# Mutating a nanobody against an SRPBCC family protein

A glutamate near the end of a target helix stands out at this site: in the starting model it meets a tyrosine, a phenylalanine and an arginine of the nanobody at once. The target is an SRPBCC family protein from Actinomycetes. None of these binders has been made or assayed, so every structure and binding effect is a prediction.

Target sequence: MFTIESHVVIARAPEDVFRFVADQTNAPKWQSGLIEVRRLTPGPIGVGTEQAFVRRVAGRRFEARNRFVRFEPGRLVAFEINDGSISGDVEYRVEPHSAGTLLTCVMRMTTHGLTRLAEPILRRAIEREVRQSDPELVAILESEAESSAGLASAA

Starting nanobody: QVQLQESGGGLVQAGGSLRLSCAASGNTSLIYVMGWYRQAPGKEREFVASITRRGTTYYADSVKGRFTISRDNAKNTVYLQMNSLKPEDTAVYYCAVRVLQWDGPLRRTTYWGQGTQVTVSS

Predicted structure:
């Protein structure tokens, strides 16, 4: 089992950050490893919402299901991952910050079977994915706000 | 840590076109957004367009359909193609790049170019 935690400050209102992040169909826009996210359950986003996450690995398409297990509108969303080799929990929290919003992501991952032997490599790969993806998330949210306001941001 | 060199400004008649370029040098691997801003005399600097590392683009409403932003990541260069220019587009145009650093909380820095004059005559 390993934990990855990231923090990013985004110059955008917390409700806007939460809305974008909680809708996981946005994830392919900023997570470089995702091709597609599809809603599998009808109705509003909340506990029990399920989604298919589609990734490309070595030229092949892989699909996994994620389920929301915690949902606090405007503050927190968490979902479970299980693809047989890896299980985990991913939590996003938003908090007000003097520069906009503090977004915290906590990933708790467990490897199973033979995959346990490659855990250090897997941890490093996930850390790299977060490092490459978080800047794009910030870019999208902040650039969208600038486009709407029509004025240069102070930050 | 990042130096910007803008080019491509000038005088053009209404309806004409210009292409602005901005080359970034220095510690460019940390650049995540490149963009263009403009400031007319007596006005606040305003957003024109931006582009993310992955190529997502944003435009101010006043330039949509007329201006196109693009980037060449290999050259660390951002371009602004300005078509159907209007006298209202007259301004100093500034290149800007945003840099992120991973030193605990994410730190952001914006580097600005010196600006290039665009003048659109009627």
């Amino acid at each position: 089992m390993f934990t990855i935690e990231s923090h990013v400050v985004i110059a955008r209102a917390p409700e806007d950050v939460f809305r974008f992040v909680a809708d996981q169909t946005n994830a392919p826009k900023w997570q470089s490893g995702l091709i597609e996210v599809r809603r599998l359950t009808p109705g509003p986003i909340g506990v029990g919402t399920e989604q298919a996450f589609v990734r490309r690995v070595a030229g092949r398409r892989f699909e996994a299901r994620n389920r929301f297990v915690r949902f606090e509108p405007g503050r927190l969303v968490a979902f479970e991952i299980n693809d047989g080799s890896i299980s985990g929990d991913v939590e996003y929290r938003v908090e007000p910050h003097s520069a906009g919003t503090l977004l915290t992501c906590v990933m708790r991952m467990t490897t199973h079977g033979l995959t346990r032997l490659a855990e250090p490599i897997l941890r490093r790969a996930i850390e790299r994915e977060v490092r490459q993806s978080d800047p794009e998330l910030v870019a999208i949210l902040e650039s969208e706000a600038e486009s709407s306001a029509g004025l240069a941001s102070a930050a | 840590q990042v130096q910007l060199q803008e080019s491509g400004g000038g005088l053009v008649q209404a309806g004409g076109s210009l292409r602005l370029s901005c080359a970034a040098s220095g510690n460019t691997s940390l650049i995540y957004v490149m963009g263009w801003y403009r400031q007319a005399p007596g006005k606040e600097r305003e957003f024109v367009a931006s582009i993310t590392r992955r190529g997502t683009t944003y435009y101010a409403d006043s330039v949509k359909g007329r201006f196109t932003i693009s980037r060449d990541n290999a050259k660390n260069t951002v371009y602004l193609q300005m078509n159907s220019l209007k006298p209202e587009d007259t301004a100093v145009y500034y290149c800007a790049v945003r840099v992120l650093q991973w030193d605990g909380p994410l730190r952001r820095t914006t580097y600005w170019g010196q600006g290039t004059q665009v003048t659109v005559s009627s």

Numbering runs sequentially along each chain and follows no antibody scheme. Each trial mutates the best nanobody so far, called the template, and is compared with it.

## Trial 1: T to G at position 52, R to V at position 54

These CDR2 mutations are predicted to weaken binding greatly. In the template, T52 hydrogen-bonds to target E136, while R54 bonds to the backbone of target P28 and K29. Glycine and valine cannot make those side-chain bonds, which may explain why the variant has no reliable pose. Both are discarded.

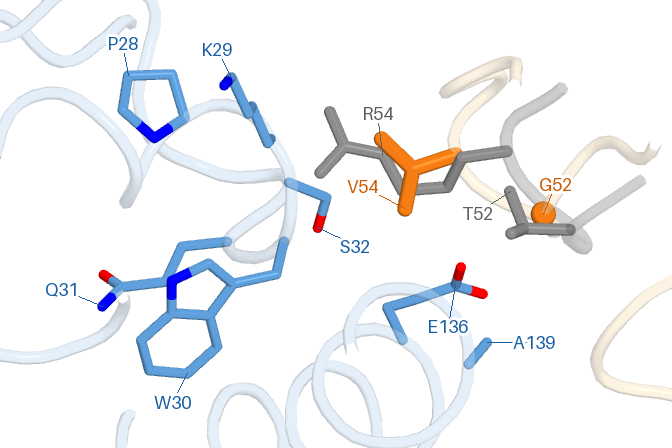
T to G at position 52 and R to V at position 54 near target P28, K29 and E136, with old side chains gray, new ones orange and target residues blue. Only one of the repeated predictions is pictured each time, with dashes for its possible hydrogen bonds; the discussion ignores those that don't recur across predictions.

## Trial 2: V to N at position 33

This CDR1 mutation is predicted to strengthen binding. Valine rests against target A139; asparagine keeps that contact and adds a hydrogen bond to target S143. Pairing an amide with the serine hydroxyl apparently outweighs a lost bond between binder R108 and the backbone of target V9. N33 joins the template.

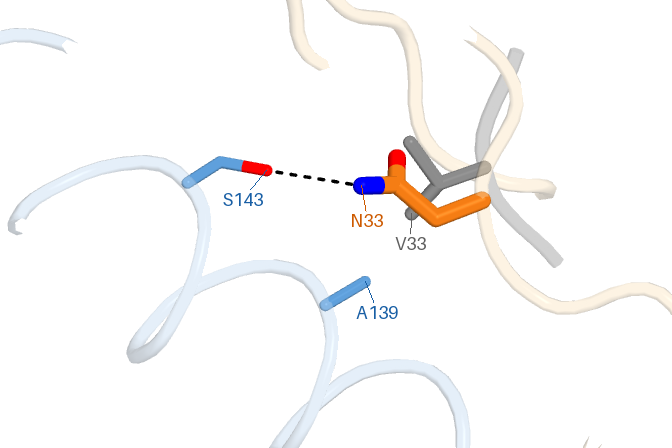
V to N at position 33, beside target A139 and S143.

## Trial 3: Y to R at position 58

Arginine at this CDR2 position is predicted to weaken binding sharply. Y58 lies across target I140, S143, E144 and S147, whereas the variant cannot be placed with confidence. A flexible, charged chain probably covers this helix surface less well than a ring.

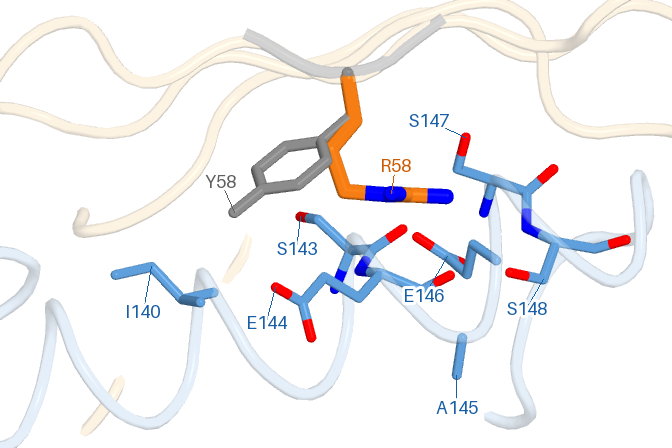
Y to R at position 58, overlaid on the template's pose near target I140, S143, E144 and S147.

## Trial 4: Y to F at position 32, R to S at position 108

Together these are predicted to weaken binding. In CDR1, F32 still touches target P135, V138 and A139 but lacks the hydroxyl that bonds to target E142. In CDR3, S108 hardly reaches that glutamate, giving up arginine's salt bridge. Removing both partners of E142 is a plausible cause, though contacts also shift elsewhere and neither mutation is isolated.

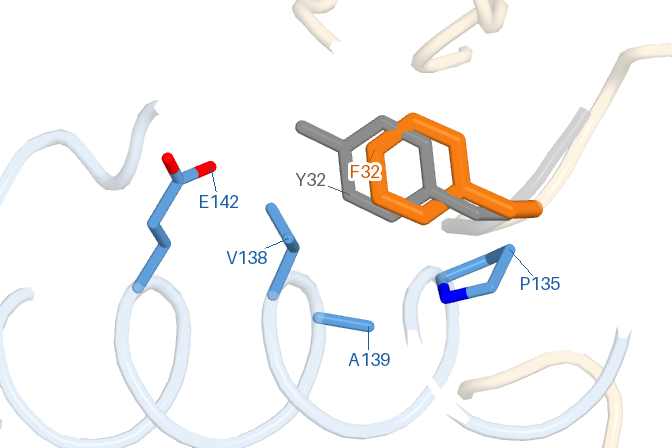
Y to F at position 32, with target P135, V138, A139 and E142.

## Trial 5: Y to R at position 58, L to V at position 106

The pair is predicted to weaken binding severely. Y58 normally covers the target helix, and L106 in CDR3 touches target V8; the variant has no dependable pose. Since R58 alone is similarly damaging, this says little about the shorter valine.

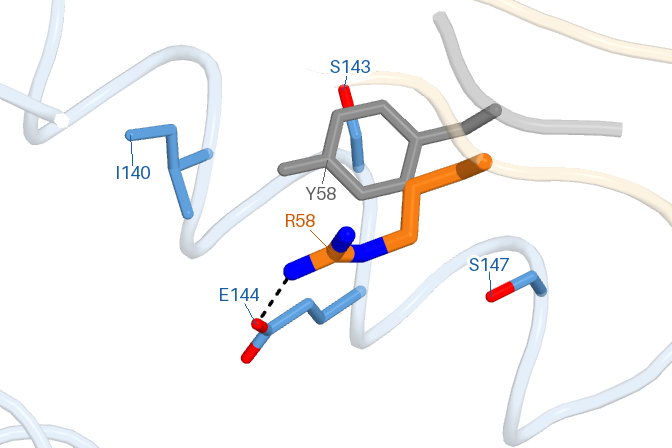
Y to R at position 58, near target I140, S143, E144 and S147.

## Trial 6: N to I at position 33

Isoleucine is predicted to weaken binding greatly. It keeps the contact with target A139 but loses the bond to target S143, and binder F47 loses its backbone bond to target G150. Both valine and isoleucine fare worse than asparagine, suggesting that this spot needs a polar partner for the serine.

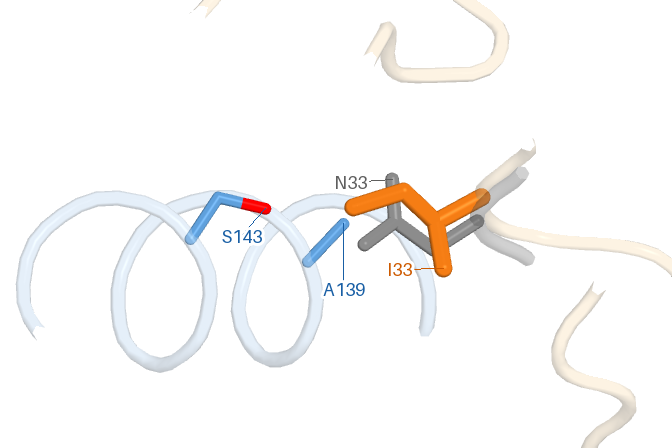
N to I at position 33, beside target A139 and S143.

## Trial 7: Y to G at position 58

Glycine is predicted to weaken binding by a wide margin. It removes the ring that covers target I140, S143, E144 and S147, and no trustworthy pose emerges. No charge is introduced here, so lost packing, perhaps with a looser backbone, is the likely cause.

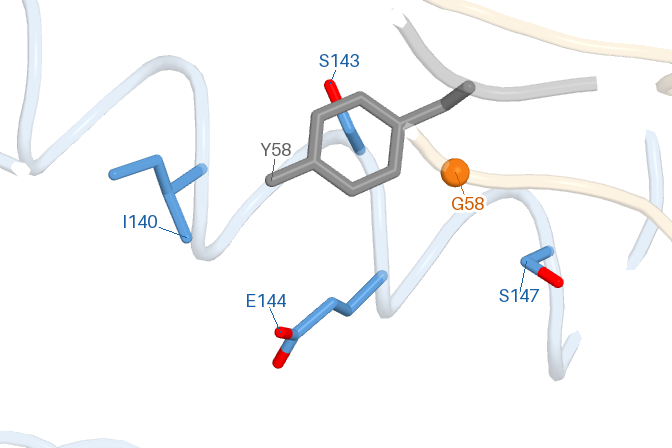
Y to G at position 58, facing target I140, S143, E144 and S147.

## Trial 8: T to R at position 56, P to T at position 105

This combination is predicted to strengthen binding. In CDR2, T56 only grazes target E136, while the longer arginine lies against target K29 and I140. In CDR3, P105 brushes target H7, and threonine makes no lasting contact. The added packing may be responsible, but replacing proline could also relax CDR3. Both mutations enter the template.

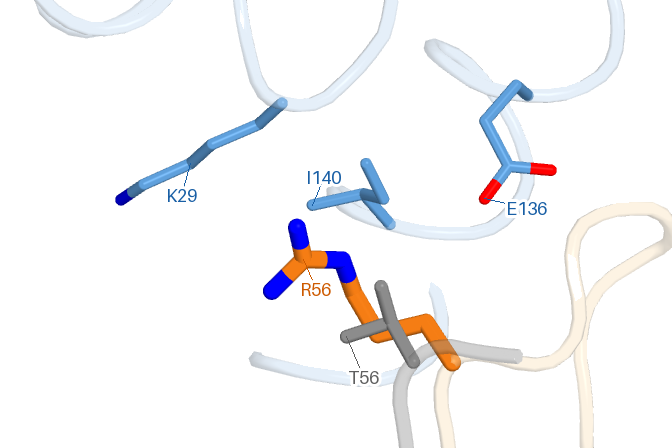
T to R at position 56, with target K29, E136 and I140.

## Trial 9: Y to F at position 58

Phenylalanine is predicted to leave binding about the same. Like tyrosine, it covers target I140, S143 and E144, although the backbones of binder R53 and Y59 lose bonds to the target. The ring thus seems to matter more than its hydroxyl. The template keeps Y58.

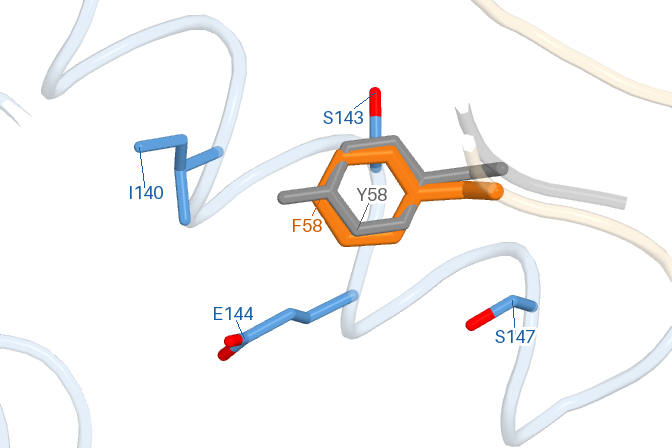
Y to F at position 58, against target I140, S143, E144 and S147.

## Trial 10: Y to P at position 32, R to A at position 54

These mutations are predicted to weaken binding heavily. Binder P32 touches only target P135, losing tyrosine's contacts with V138 and A139 and its bond to E142. Binder A54 still holds target E136 but cannot reach the backbone of target K29 and W30 as arginine does. Either loss could contribute, as could proline's constraint on CDR1.

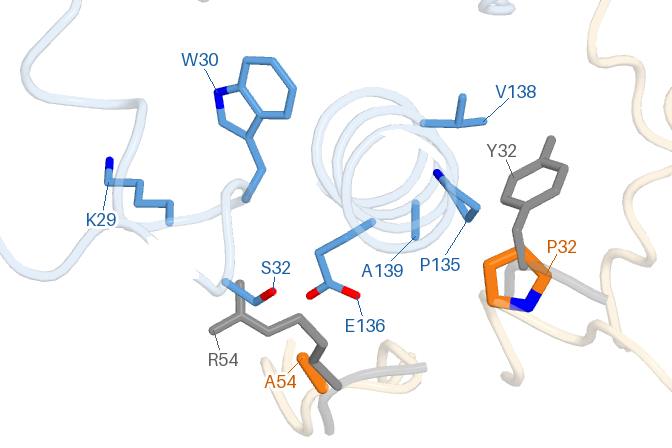
Y to P at position 32 and R to A at position 54, near target K29, W30, P135 and E136.

## Trial 11: R to E at position 107

Reversing this CDR3 charge leaves predicted binding essentially unchanged. R107 has no stable target contact in this template, while glutamate touches target V9. Neighboring binder residues gain contacts and binder R53 loses its backbone bond to target E136, so the effects may offset each other. R107 stays.

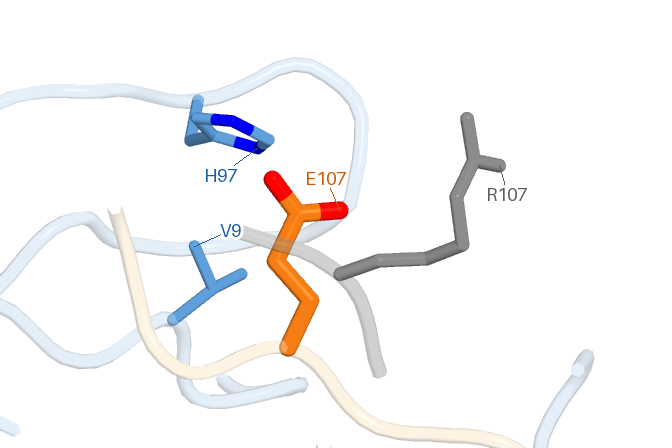
R to E at position 107, with target V9 and H97.

## Trial 12: W to S at position 102

Serine at this CDR3 position is predicted to strengthen binding. W102 touches target R131 in the starting design, but by now has no steady contact, and neither does serine. Direct contacts therefore do not explain the gain. Removing the bulky ring may let the loop resettle: binder T105 now meets target H7 and V8, and F47 in the framework rests on target G150. S102 is carried forward.

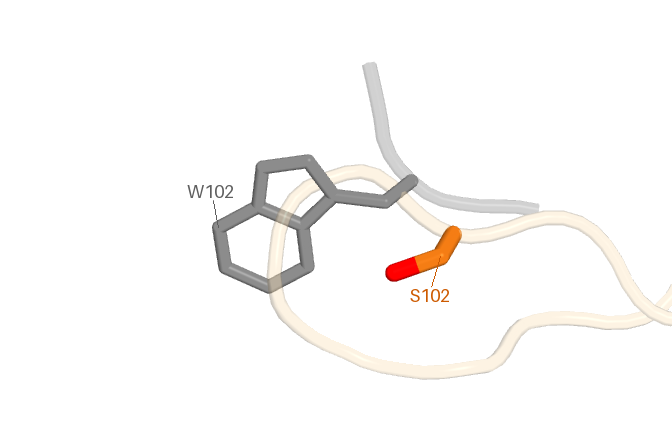
W to S at position 102, with no target residue close enough to draw.

## Trial 13: R to P at position 56, Y to N at position 58

The double mutation is predicted to weaken binding drastically. It replaces the arginine lying on target K29 and I140 and the ring on target S143 and E144, leaving no reliable pose. Smaller side chains and a proline-restricted CDR2 could both contribute.

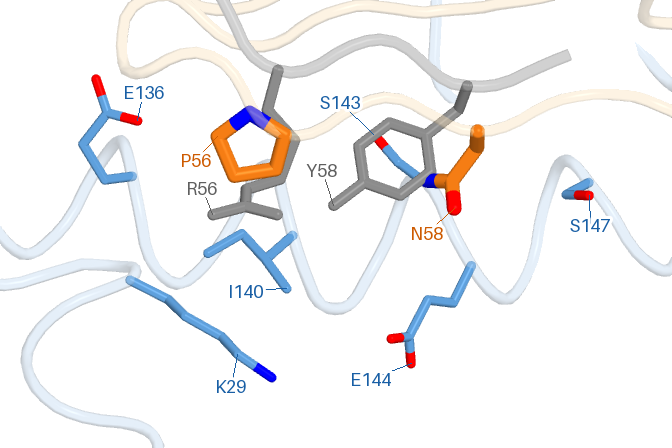
R to P at position 56 and Y to N at position 58, near target K29, I140, S143 and E144.

## Trial 14: Y to R at position 58

On the updated template, arginine is again predicted to weaken binding greatly. Without the ring against target S143 and E144, the nanobody's placement becomes uncertain. The mutations accepted since trial 3 apparently cannot compensate, and the nearby glutamate does not make a positive charge welcome.

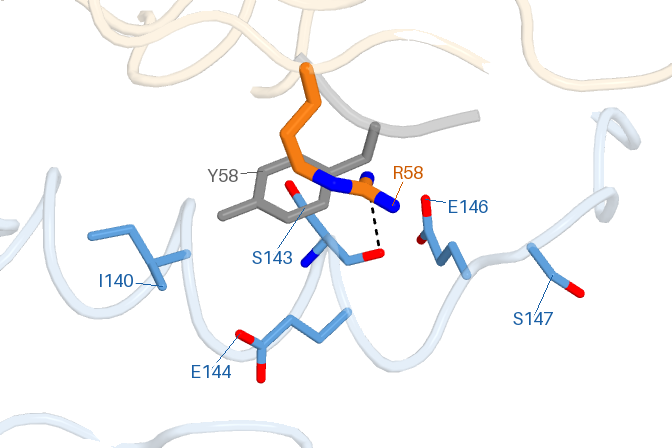
Y to R at position 58, alongside target I140, S143, E144, E146 and S147.

## Trial 15: S to I at position 50, R to N at position 107

This pair is predicted to weaken binding sharply and is not kept. In CDR2, isoleucine replaces serine's hydrogen bond to target S143 with simple packing. Binder R107 now touches target V9 and bonds to target H97, and asparagine loses both contacts. Framework backbone bonds to target G150 and A152 also disappear. The loss at S143 echoes trial 6, but the two mutations' effects cannot be separated.

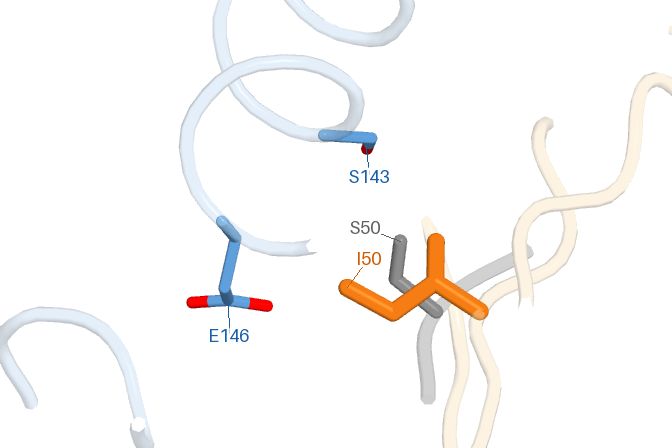
S to I at position 50, beside target S143 and E146.

## The final design

The best design comes from trial 12 and is predicted to bind far better than the start, with a confidently modelled interface. It carries V to N at position 33, T to R at position 56, W to S at position 102 and P to T at position 105.

Final nanobody: QVQLQESGGGLVQAGGSLRLSCAASGNTSLIYNMGWYRQAPGKEREFVASITRRGRTYYADSVKGRFTISRDNAKNTVYLQMNSLKPEDTAVYYCAVRVLQSDGTLRRTTYWGQGTQVTVSS

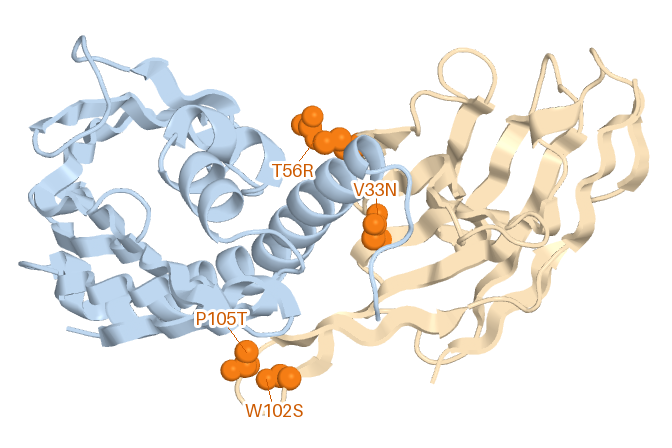
The final complex, with the target pale blue, the binder pale orange and side chains that differ from the start as orange spheres.

## What this target wants from a binder

The predictions favor covering the target helix from P135 to S147 while pairing its polar side chains. The clearest preferences are an aromatic ring at binder position 58, either tyrosine or phenylalanine, and asparagine at position 33 to bond with target S143.

Paired mutations suggest, less directly, keeping small hydroxyl side chains at binder positions 50 and 52 for target S143 and E136. They also support binder Y32 and R108 at target E142, binder R54 reaching the backbone around target K29, and binder R56 lying on target I140. Binder Y37, F47 and R98 surround target E146, though no trial mutates them. In CDR3, serine is favored over tryptophan at position 102.

The predictions argue against arginine or glycine at binder position 58 and branched hydrophobic residues facing target S143. They also disfavor stripping hydrogen-bond partners from target E136 and E142.